Researcher: What surface does this minibinder cover on its target, the [ribosomal protein bS18]-alanine N-acetyltransferase from unclassified Lachnospiraceae?

The target sequence is: MSKIQILRLTPEDAAAAAGVEKACFSAPWSENVYHATLLLPYAHYFGAFDGELLIGTCGLQAPCGDGEISNVAVLPSYRRQGIAHDLLETTLRESEPYVTTGDCTLEVREGNIAARSLYESFGFVIEGRRRNYYTDPPEDALIMWRRGKREHL

The 93-residue starting binder is: NLIKLYENIIKQLDEIGEVYEKGEAGEETKELLKAVAKYVVDNLDVLDDEDEEFIKEFIKNDDSTIEEELEAIRRLLRGVRRDYRRALRNLPQ

Here is the predicted structure of the unmutated complex.
């Protein structure tokens, strides 16, 4: 069971997804929050699986047609193997029908150079800032956008 | 309770957006949207600088188009949803 597969998450995956949250974030989502989120009709969440083991996540919510990406995480022992790239690629591709504006956005810690570089490789550009958005430690968020084609084409 | 406040604002903005989508928005709908927008700008730190600038100008504009009004809704929702998702991280496990 050494092959990584990327699959859509279902509400039954909430406990495993919360486990990835605990391993990756100082303030993780609970299982209950994750479960409620996976039930939302505008939420499109994907997991990277090593066999039956969930080892990474990427989520997108499109309640108004803009893709709002969150919950991007890969377990420490699985990092630097292209898994986050594959998760993001799949999430963007599979969510395209629901991202009706063509635009996606995300927030990232200013000092997270690795994540910023990943997002830039997908065409995300820094367009804003939220001061002291993150805690533990306190840090600004950069707001990044990937702009699609305009409807007036 | 900040989470409940965010949930109520999101619900109100969604309801306003539905009135616009049905083509039923009139001056009362626009004034309600401006009141919510003003509350968000004055009391919550949920918008980045560009969204905040857009919303402040929207509040002052008596001659906004439907497109501008829909864009204001979208920017407000995006800001509030962003902070709502963050606030969920502070719930007890």
């Amino acid at each position: 069971m050494s092959k990584i597969q990327i699959l859509r998450l279902t509400p039954e995956d909430a406990a495993a997804a919360a486990g990835v949250e605990k391993a990756c974030f100082s303030a993780p989502w609970s299982e209950n929050v994750y479960h409620a989120t996976l039930l939302l009709p505008y939420a499109h969440y994907f997991g990277a699986f090593d066999g039956e083991l969930l080892i990474g996540t990427c989520g997108l919510q499109a309640p108004c047609g803009d893709g709002e990406i969150s919950n991007v995480a890969v377990l420490p022992s699985y990092r630097r193997q292209g898994i986050a790239h594959d998760l993001l690629e799949t999430t963007l591709r599979e969510s395209e029908p629901y991202v009706t504006t063509g635009d996606c956005t995300l927030e990232v810690r200013e000092g997270n150079i690795a994540a910023r570089s990943l997002y830039e490789s997908f065409g995300f550009v820094i367009e804003g800032r939220r001061r002291n958005y993150y805690t533990d430690p306190p840090e600004d968020a950069l707001i990044m956008w990937r702009r699609g084609k305009r409807e007036h084409l | 309770n900040l989470i409940k406040l965010y949930e109520n604002i999101i619900k109100q903005l969604d309801e306003i957006g539905e009135v616009y989508e049905k083509g039923e928005a009139g001056e009362e709908t626009k004034e309600l949207l401006k009141a919510v927008a003003k509350y968000v700008v004055d009391n919550l730190d949920v918008l980045d600088d560009e969204d905040e600038e857009f919303i402040k100008e929207f509040i002052k504009n008596d001659d906004s188009t439907i497109e501008e009004e829909l864009e204001a809704i979208r920017r407000l929702l995006r800001g509030v949803r962003r902070d709502y998702r963050r606030a969920l991280r502070n719930l007890p496990q």

Modeller: It covers a stretch of strands and loops. The target offers acidic side chains at Glu21, Asp66, Glu68 and Glu107, aromatic ones including Phe25, Trp29, Tyr133 and Trp145, a nonpolar patch at Pro63 and Cys64, and a positive charge at Arg130. The binder meets these mainly with its fourth helix. All structures and binding changes here are computed, and none is confirmed by measurement.

Researcher: Take the starting binder as the current lead. In the model, does Arg81Pro + Leu88Arg tighten or loosen the complex?

Modeller: It loosens the modelled complex greatly. In the lead's fourth helix, Arg81 rests against target Pro63, and Leu88 against target Trp29 and Val33. The mutant cannot be placed reliably, so its contacts are unknown. Proline may disrupt the helix, and arginine brings charge to a nonpolar spot, but their effects cannot be separated.

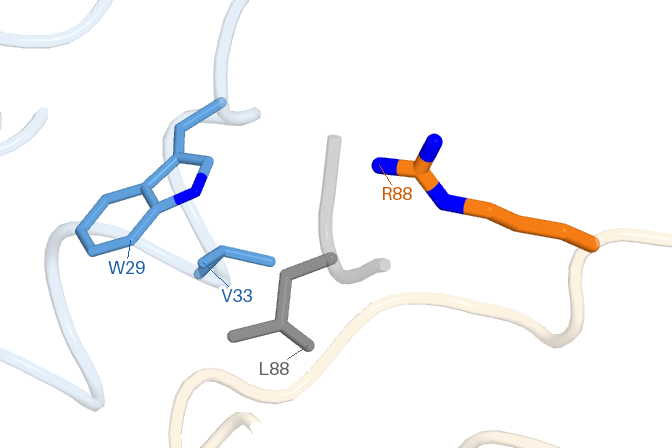
Leu88Arg is shown near target Trp29 and Val33, with the mutant laid onto the earlier pose, the old side chain gray, the new one orange and target residues blue. Dashes in these pictures mark polar contacts in a single prediction; some don't hold up in repeat predictions, and the text doesn't count them.

Researcher: Does Glu50Asp + Gln93Met make the binder less effective in the predictions?

Modeller: Yes, it is predicted to be less effective. Shortening binder Glu50, in the third helix, eases a close approach to the like charge of target Glu127. At the binder's tail, Gln93 hydrogen-bonds to the backbone of target Pro28, whereas methionine leans on target Ser30. Losing that bond may outweigh the gains, which include new polar contacts from binder Arg82 and Arg85.

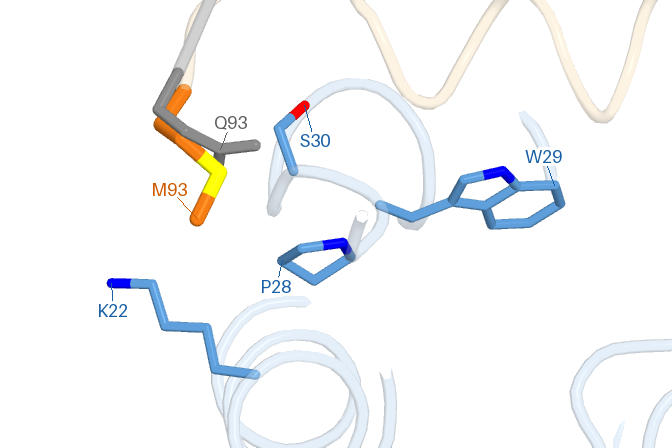
Gln93Met is shown with target Lys22, Pro28, Trp29 and Ser30.

Researcher: Does Arg85Leu + Arg89Lys improve predicted binding?

Modeller: No, predicted binding is much worse. Both positions are on the fourth helix. Leu85 still touches target Trp29, but loses the backbone hydrogen bond to it and the salt bridge to target Glu68. Lys89 stays against target Ala27 and Trp29, but gives up the target's Glu21 salt bridge, Phe25 contact and Ala27 backbone bond. Lysine keeps the charge, yet apparently cannot stand in for arginine's broad, flat tip. Either mutation could account for the drop.

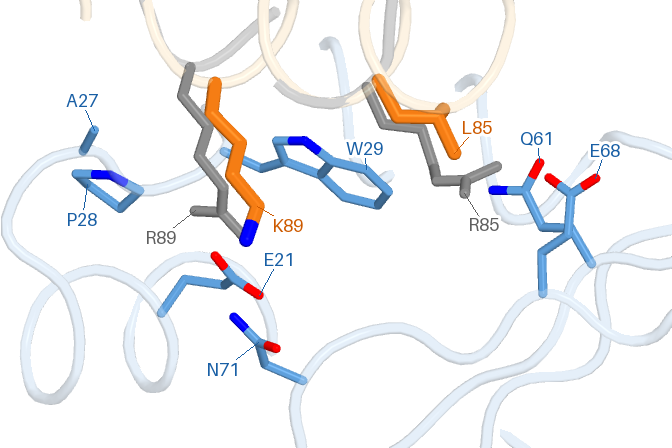
Arg85Leu + Arg89Lys is shown with target residues including Glu21, Ala27, Trp29 and Glu68.

Researcher: Is the modelled complex tighter or looser with Arg78Tyr + Leu88Met?

Modeller: It is predicted to be looser. Tyr78, on the fourth helix, keeps arginine's contact with target Trp145, but the salt bridge to target Asp66 becomes a hydrogen bond. Met88 holds target Val33 while letting go of target Trp29. Lost charge pairing and a poorer nonpolar fit are both plausible causes.

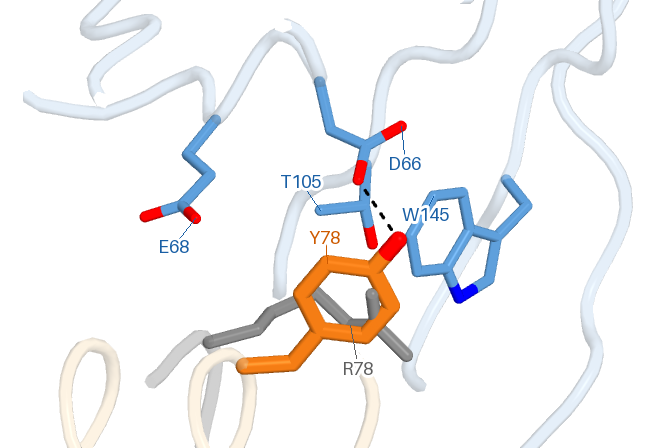
Arg78Tyr is shown with target Asp66, Glu68, Thr105 and Trp145.

Researcher: Is Leu47Met + Arg89Gln expected to render the binder less effective?

Modeller: Yes, far less effective in the model. Binder loop position 47 only grazes target Arg130 with either side chain. Gln89 stays beside target Ala27 and Trp29 but, like lysine, loses the target's Glu21 salt bridge, Phe25 contact and Ala27 backbone bond. That makes position 89 the likelier cause.

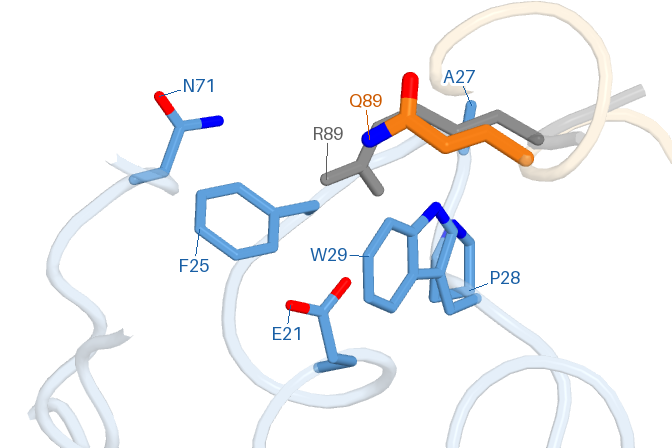
Arg89Gln is shown with target residues including Glu21, Phe25, Ala27 and Trp29.

Researcher: Does Glu15Ala + Lys30Leu improve computed binding?

Modeller: No, the prediction is roughly neutral, and the current lead stays. These positions lie on the binder's first and second helices, and neither has a lasting contact with the target before or after. Their charges appear to matter little to the interface.

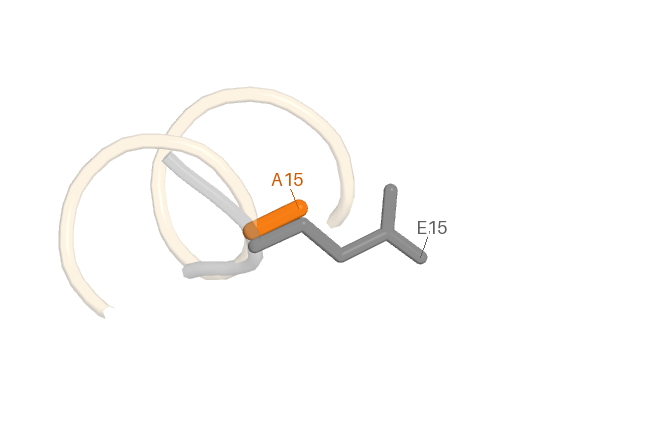
Glu15Ala is shown, with no target residue close enough to draw.

Researcher: In the model, does Arg78Ala + Arg81Glu tighten or loosen the complex?

Modeller: It loosens the predicted complex sharply, and no dependable pose emerges. Alanine is too short to reproduce binder Arg78's contacts with target Asp66 and Trp145. Glu81 replaces the arginine resting on target Pro63 and would put negative charge near an acidic surface. Both explanations are inferred from the lead's structure.

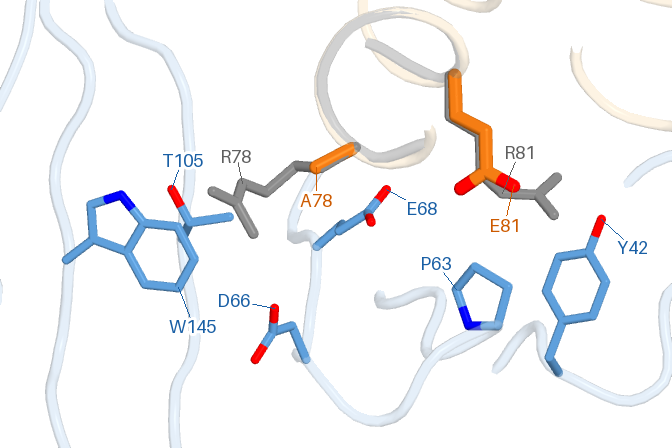
Arg78Ala + Arg81Glu is laid onto the earlier pose, with target residues including Pro63, Asp66, Glu68 and Trp145.

Researcher: Does Arg81Leu + Arg85Tyr leave the modelled binder less effective?

Modeller: Yes, it is predicted to be much less effective, and its position on the target is uncertain. Leucine could in principle keep a nonpolar contact with target Pro63. Tyrosine, however, cannot make binder Arg85's salt bridge to target Glu68, and its rigid ring may fit poorly beside target Trp29. Neither mutation is isolated here.

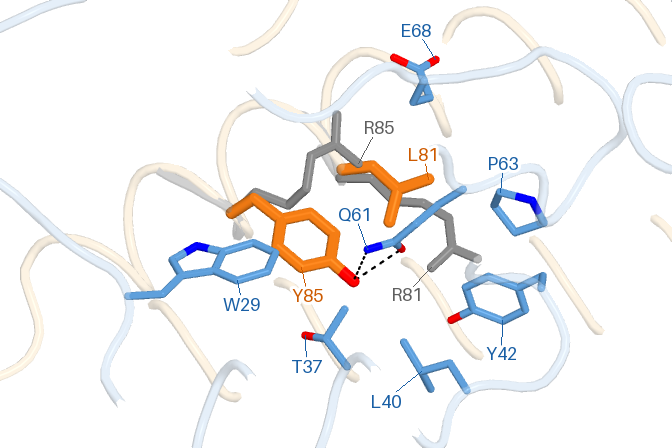
Arg81Leu + Arg85Tyr is shown with target residues including Trp29, Tyr42, Pro63 and Glu68.

Researcher: Is Leu70Tyr + Arg86Gln predicted to improve binding?

Modeller: Yes, predicted binding improves, and this mutant becomes the current lead. Both positions are on the fourth helix, where 70 makes no steady target contact before or after. Binder Arg86 sits close to target Arg130, positive against positive. Glutamine removes that charge and still lies against target Tyr133, though its backbone hydrogen bond is absent in this model. Binder Arg85 also gains a salt bridge to target Glu107. Relief of repulsion is a reasonable explanation, but Tyr70 may contribute.

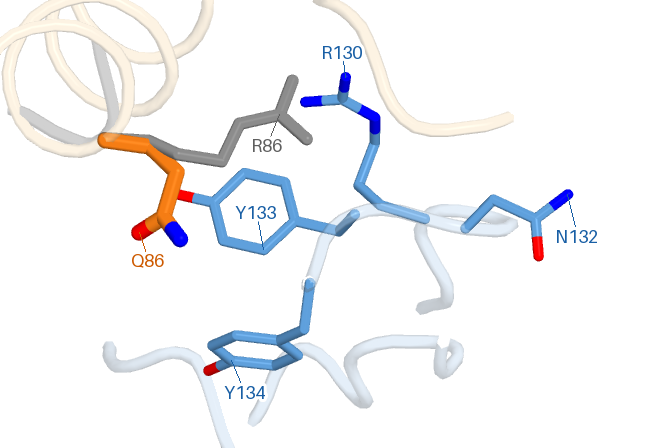
Arg86Gln is shown with target Arg130, Asn132, Tyr133 and Tyr134.

Researcher: Does Glu50Asp + Arg81Met tighten or loosen that lead's computed complex?

Modeller: Neither; the modelled binding is about the same, so neither mutation is kept. In this lead, Arg81 touches target Pro63 and forms a salt bridge with target Glu68. Methionine keeps the former and trades the bridge for contact with target Tyr42. Asp50 only brushes target Glu127, and binder Arg85 loses its bridge to target Glu107. Gains and losses may cancel.

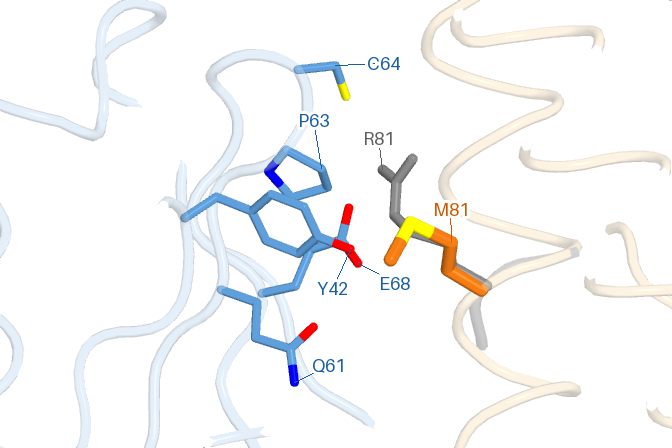
Arg81Met is shown with target Tyr42, Gln61, Pro63, Cys64 and Glu68.

Researcher: Does Asp14Val + Arg81Met make the binder less effective in the predictions?

Modeller: No, it is predicted to be more effective, and both mutations join the current lead. On the first helix, Asp14 has no steady target contact, while valine reaches target Tyr42. Met81 gives up the bridge to target Glu68 and lies along target Gln61 and Pro63. Binder Tyr70 and Ile73 now meet target Cys64, and binder Arg74 meets target Thr101, although binder Asp45 and Val46 lose their backbone bonds to target Arg130. Broader nonpolar contact probably helps. The previous mutant's neutral result points toward Val14, but it also carries Glu50Asp, so the credit remains uncertain.

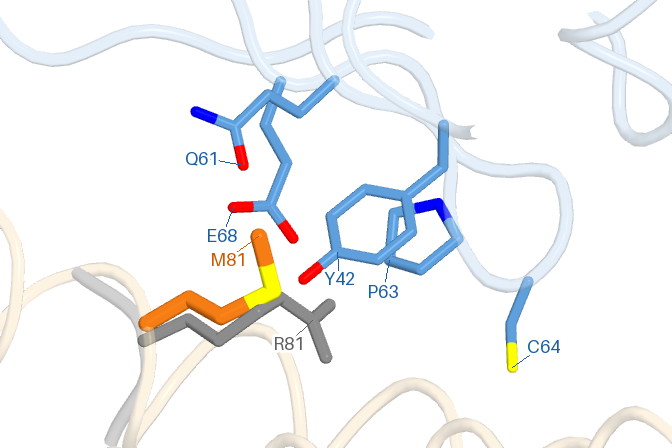
Arg81Met is shown among target Tyr42, Gln61, Pro63, Cys64 and Glu68.

Researcher: Does Glu21Ala + Arg89Glu improve modelled binding?

Modeller: No, predicted binding is far worse, with no trustworthy pose. The binder's own Glu21, on the first helix, only skims target Pro63 and Cys64. Binder Arg89 pairs with the target's Glu21 and nestles against target Phe25, Ala27 and Trp29. Reversing its charge would turn attraction into repulsion, which seems the likelier cause.

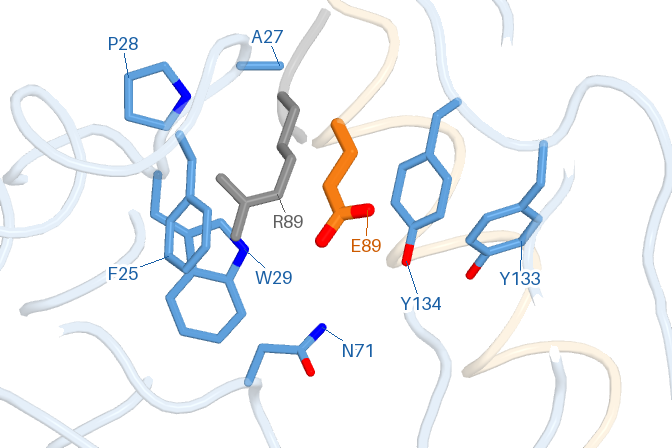
Arg89Glu is shown with target residues including Phe25, Ala27 and Trp29.

Researcher: Is the predicted complex tighter or looser with Ile73Ala + Gln86Phe?

Modeller: The modelled complex is looser. Trimming Ile73, on the fourth helix, removes its contact with target Cys64. In the current lead, Gln86 does hydrogen-bond to the backbone of target Tyr133. Phenylalanine still touches that residue, but its ring cannot make the bond. Either loss could matter.

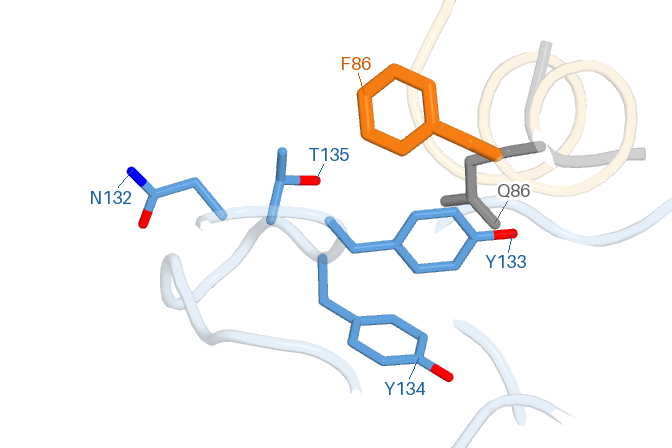
Gln86Phe is shown with target Asn132, Tyr133, Tyr134 and Thr135.

Researcher: Is Arg74Ile + Gln86Glu expected to render the binder less effective?

Modeller: Yes, far less effective by prediction. Arg74, on the fourth helix, bonds to the backbone of target Cys64 and lies against target Cys64, Asp66 and Thr101. Isoleucine keeps only the Asp66 contact. Binder Val14, Tyr70 and Ile73 also lose their packing, though Tyr70 picks up the backbone bond. Glu86 touches target Tyr133 and Tyr134 but loses the hydrogen bond, presumably because it lacks glutamine's donor group. Both sites may contribute.

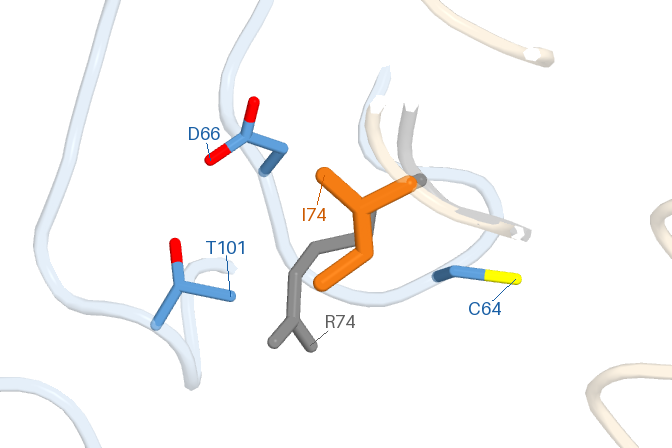
Arg74Ile is shown with target Cys64, Asp66 and Thr101.

Researcher: Does Leu77Trp + Met81Leu improve predicted binding?

Modeller: No, it makes predicted binding much worse. Trp77, on the fourth helix, touches target Pro63 and Cys64 as leucine does, while Leu81 keeps target Pro63 but loses target Gln61. Binder Val14 parts from target Tyr42, and binder Tyr70 and Ile73 from target Cys64, even as the loop's bonds to target Arg130 return. The bulky ring or the branched leucine may prop this end of the interface open.

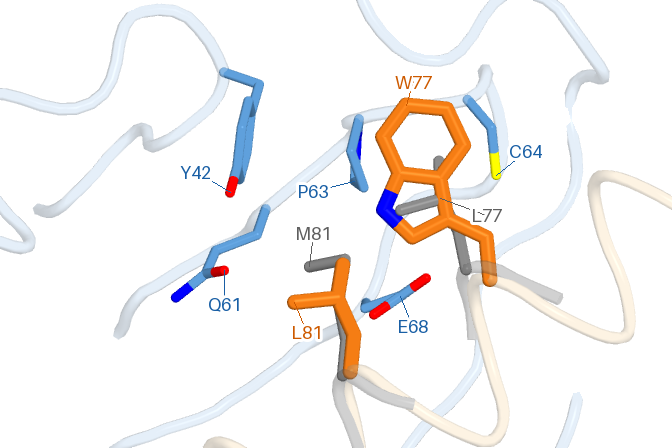
Leu77Trp + Met81Leu is shown with target Tyr42, Gln61, Pro63, Cys64 and Glu68.

Researcher: Which design comes out best overall?

Modeller: The one carrying Asp14Val + Leu70Tyr + Arg81Met + Arg86Gln. It is predicted to bind far better than the start, and its interface is modelled with confidence.

Its sequence is: NLIKLYENIIKQLVEIGEVYEKGEAGEETKELLKAVAKYVVDNLDVLDDEDEEFIKEFIKNDDSTIEEEYEAIRRLLRGVMRDYRQALRNLPQ

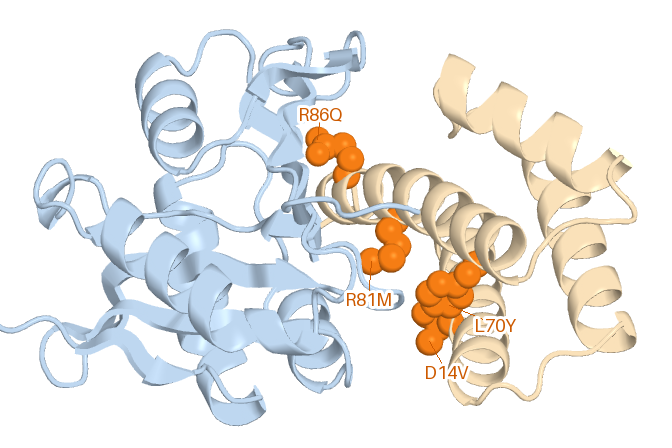
The whole final complex is shown with the target pale blue, the binder pale orange and side chains that differ from the start as orange spheres.

Researcher: What does this target want from a binder?

Modeller: The predictions favor a helix that presents arginines to the target's acidic residues: binder Arg78 to target Asp66, Arg82 to Glu107, Arg85 to Glu68 and Glu107, and Arg89 to Glu21. Each also lies against an aromatic residue. Near target Arg130, which pairs with binder Asp83, they favor a neutral hydrogen-bond donor such as glutamine at binder position 86. Binder Arg82 and Asp83 are never varied, so their roles rest on modelled contacts alone.

Around target Tyr42, Pro63 and Cys64, the predictions favor snug, largely nonpolar packing from binder Val14, Tyr70, Ile73, Leu77 and Met81, with binder Arg74 bonding to the target backbone. Further along, binder Leu88 suits target Trp29 and Val33.

They disfavor replacing the binder's arginines at 74, 78, 85 or 89, putting proline or negative charge at 81, adding charge at 88, and combining tryptophan at 77 with leucine at 81. Because every mutant carries two mutations, each single-position preference remains an inference, with the most repeated support for keeping binder Arg89.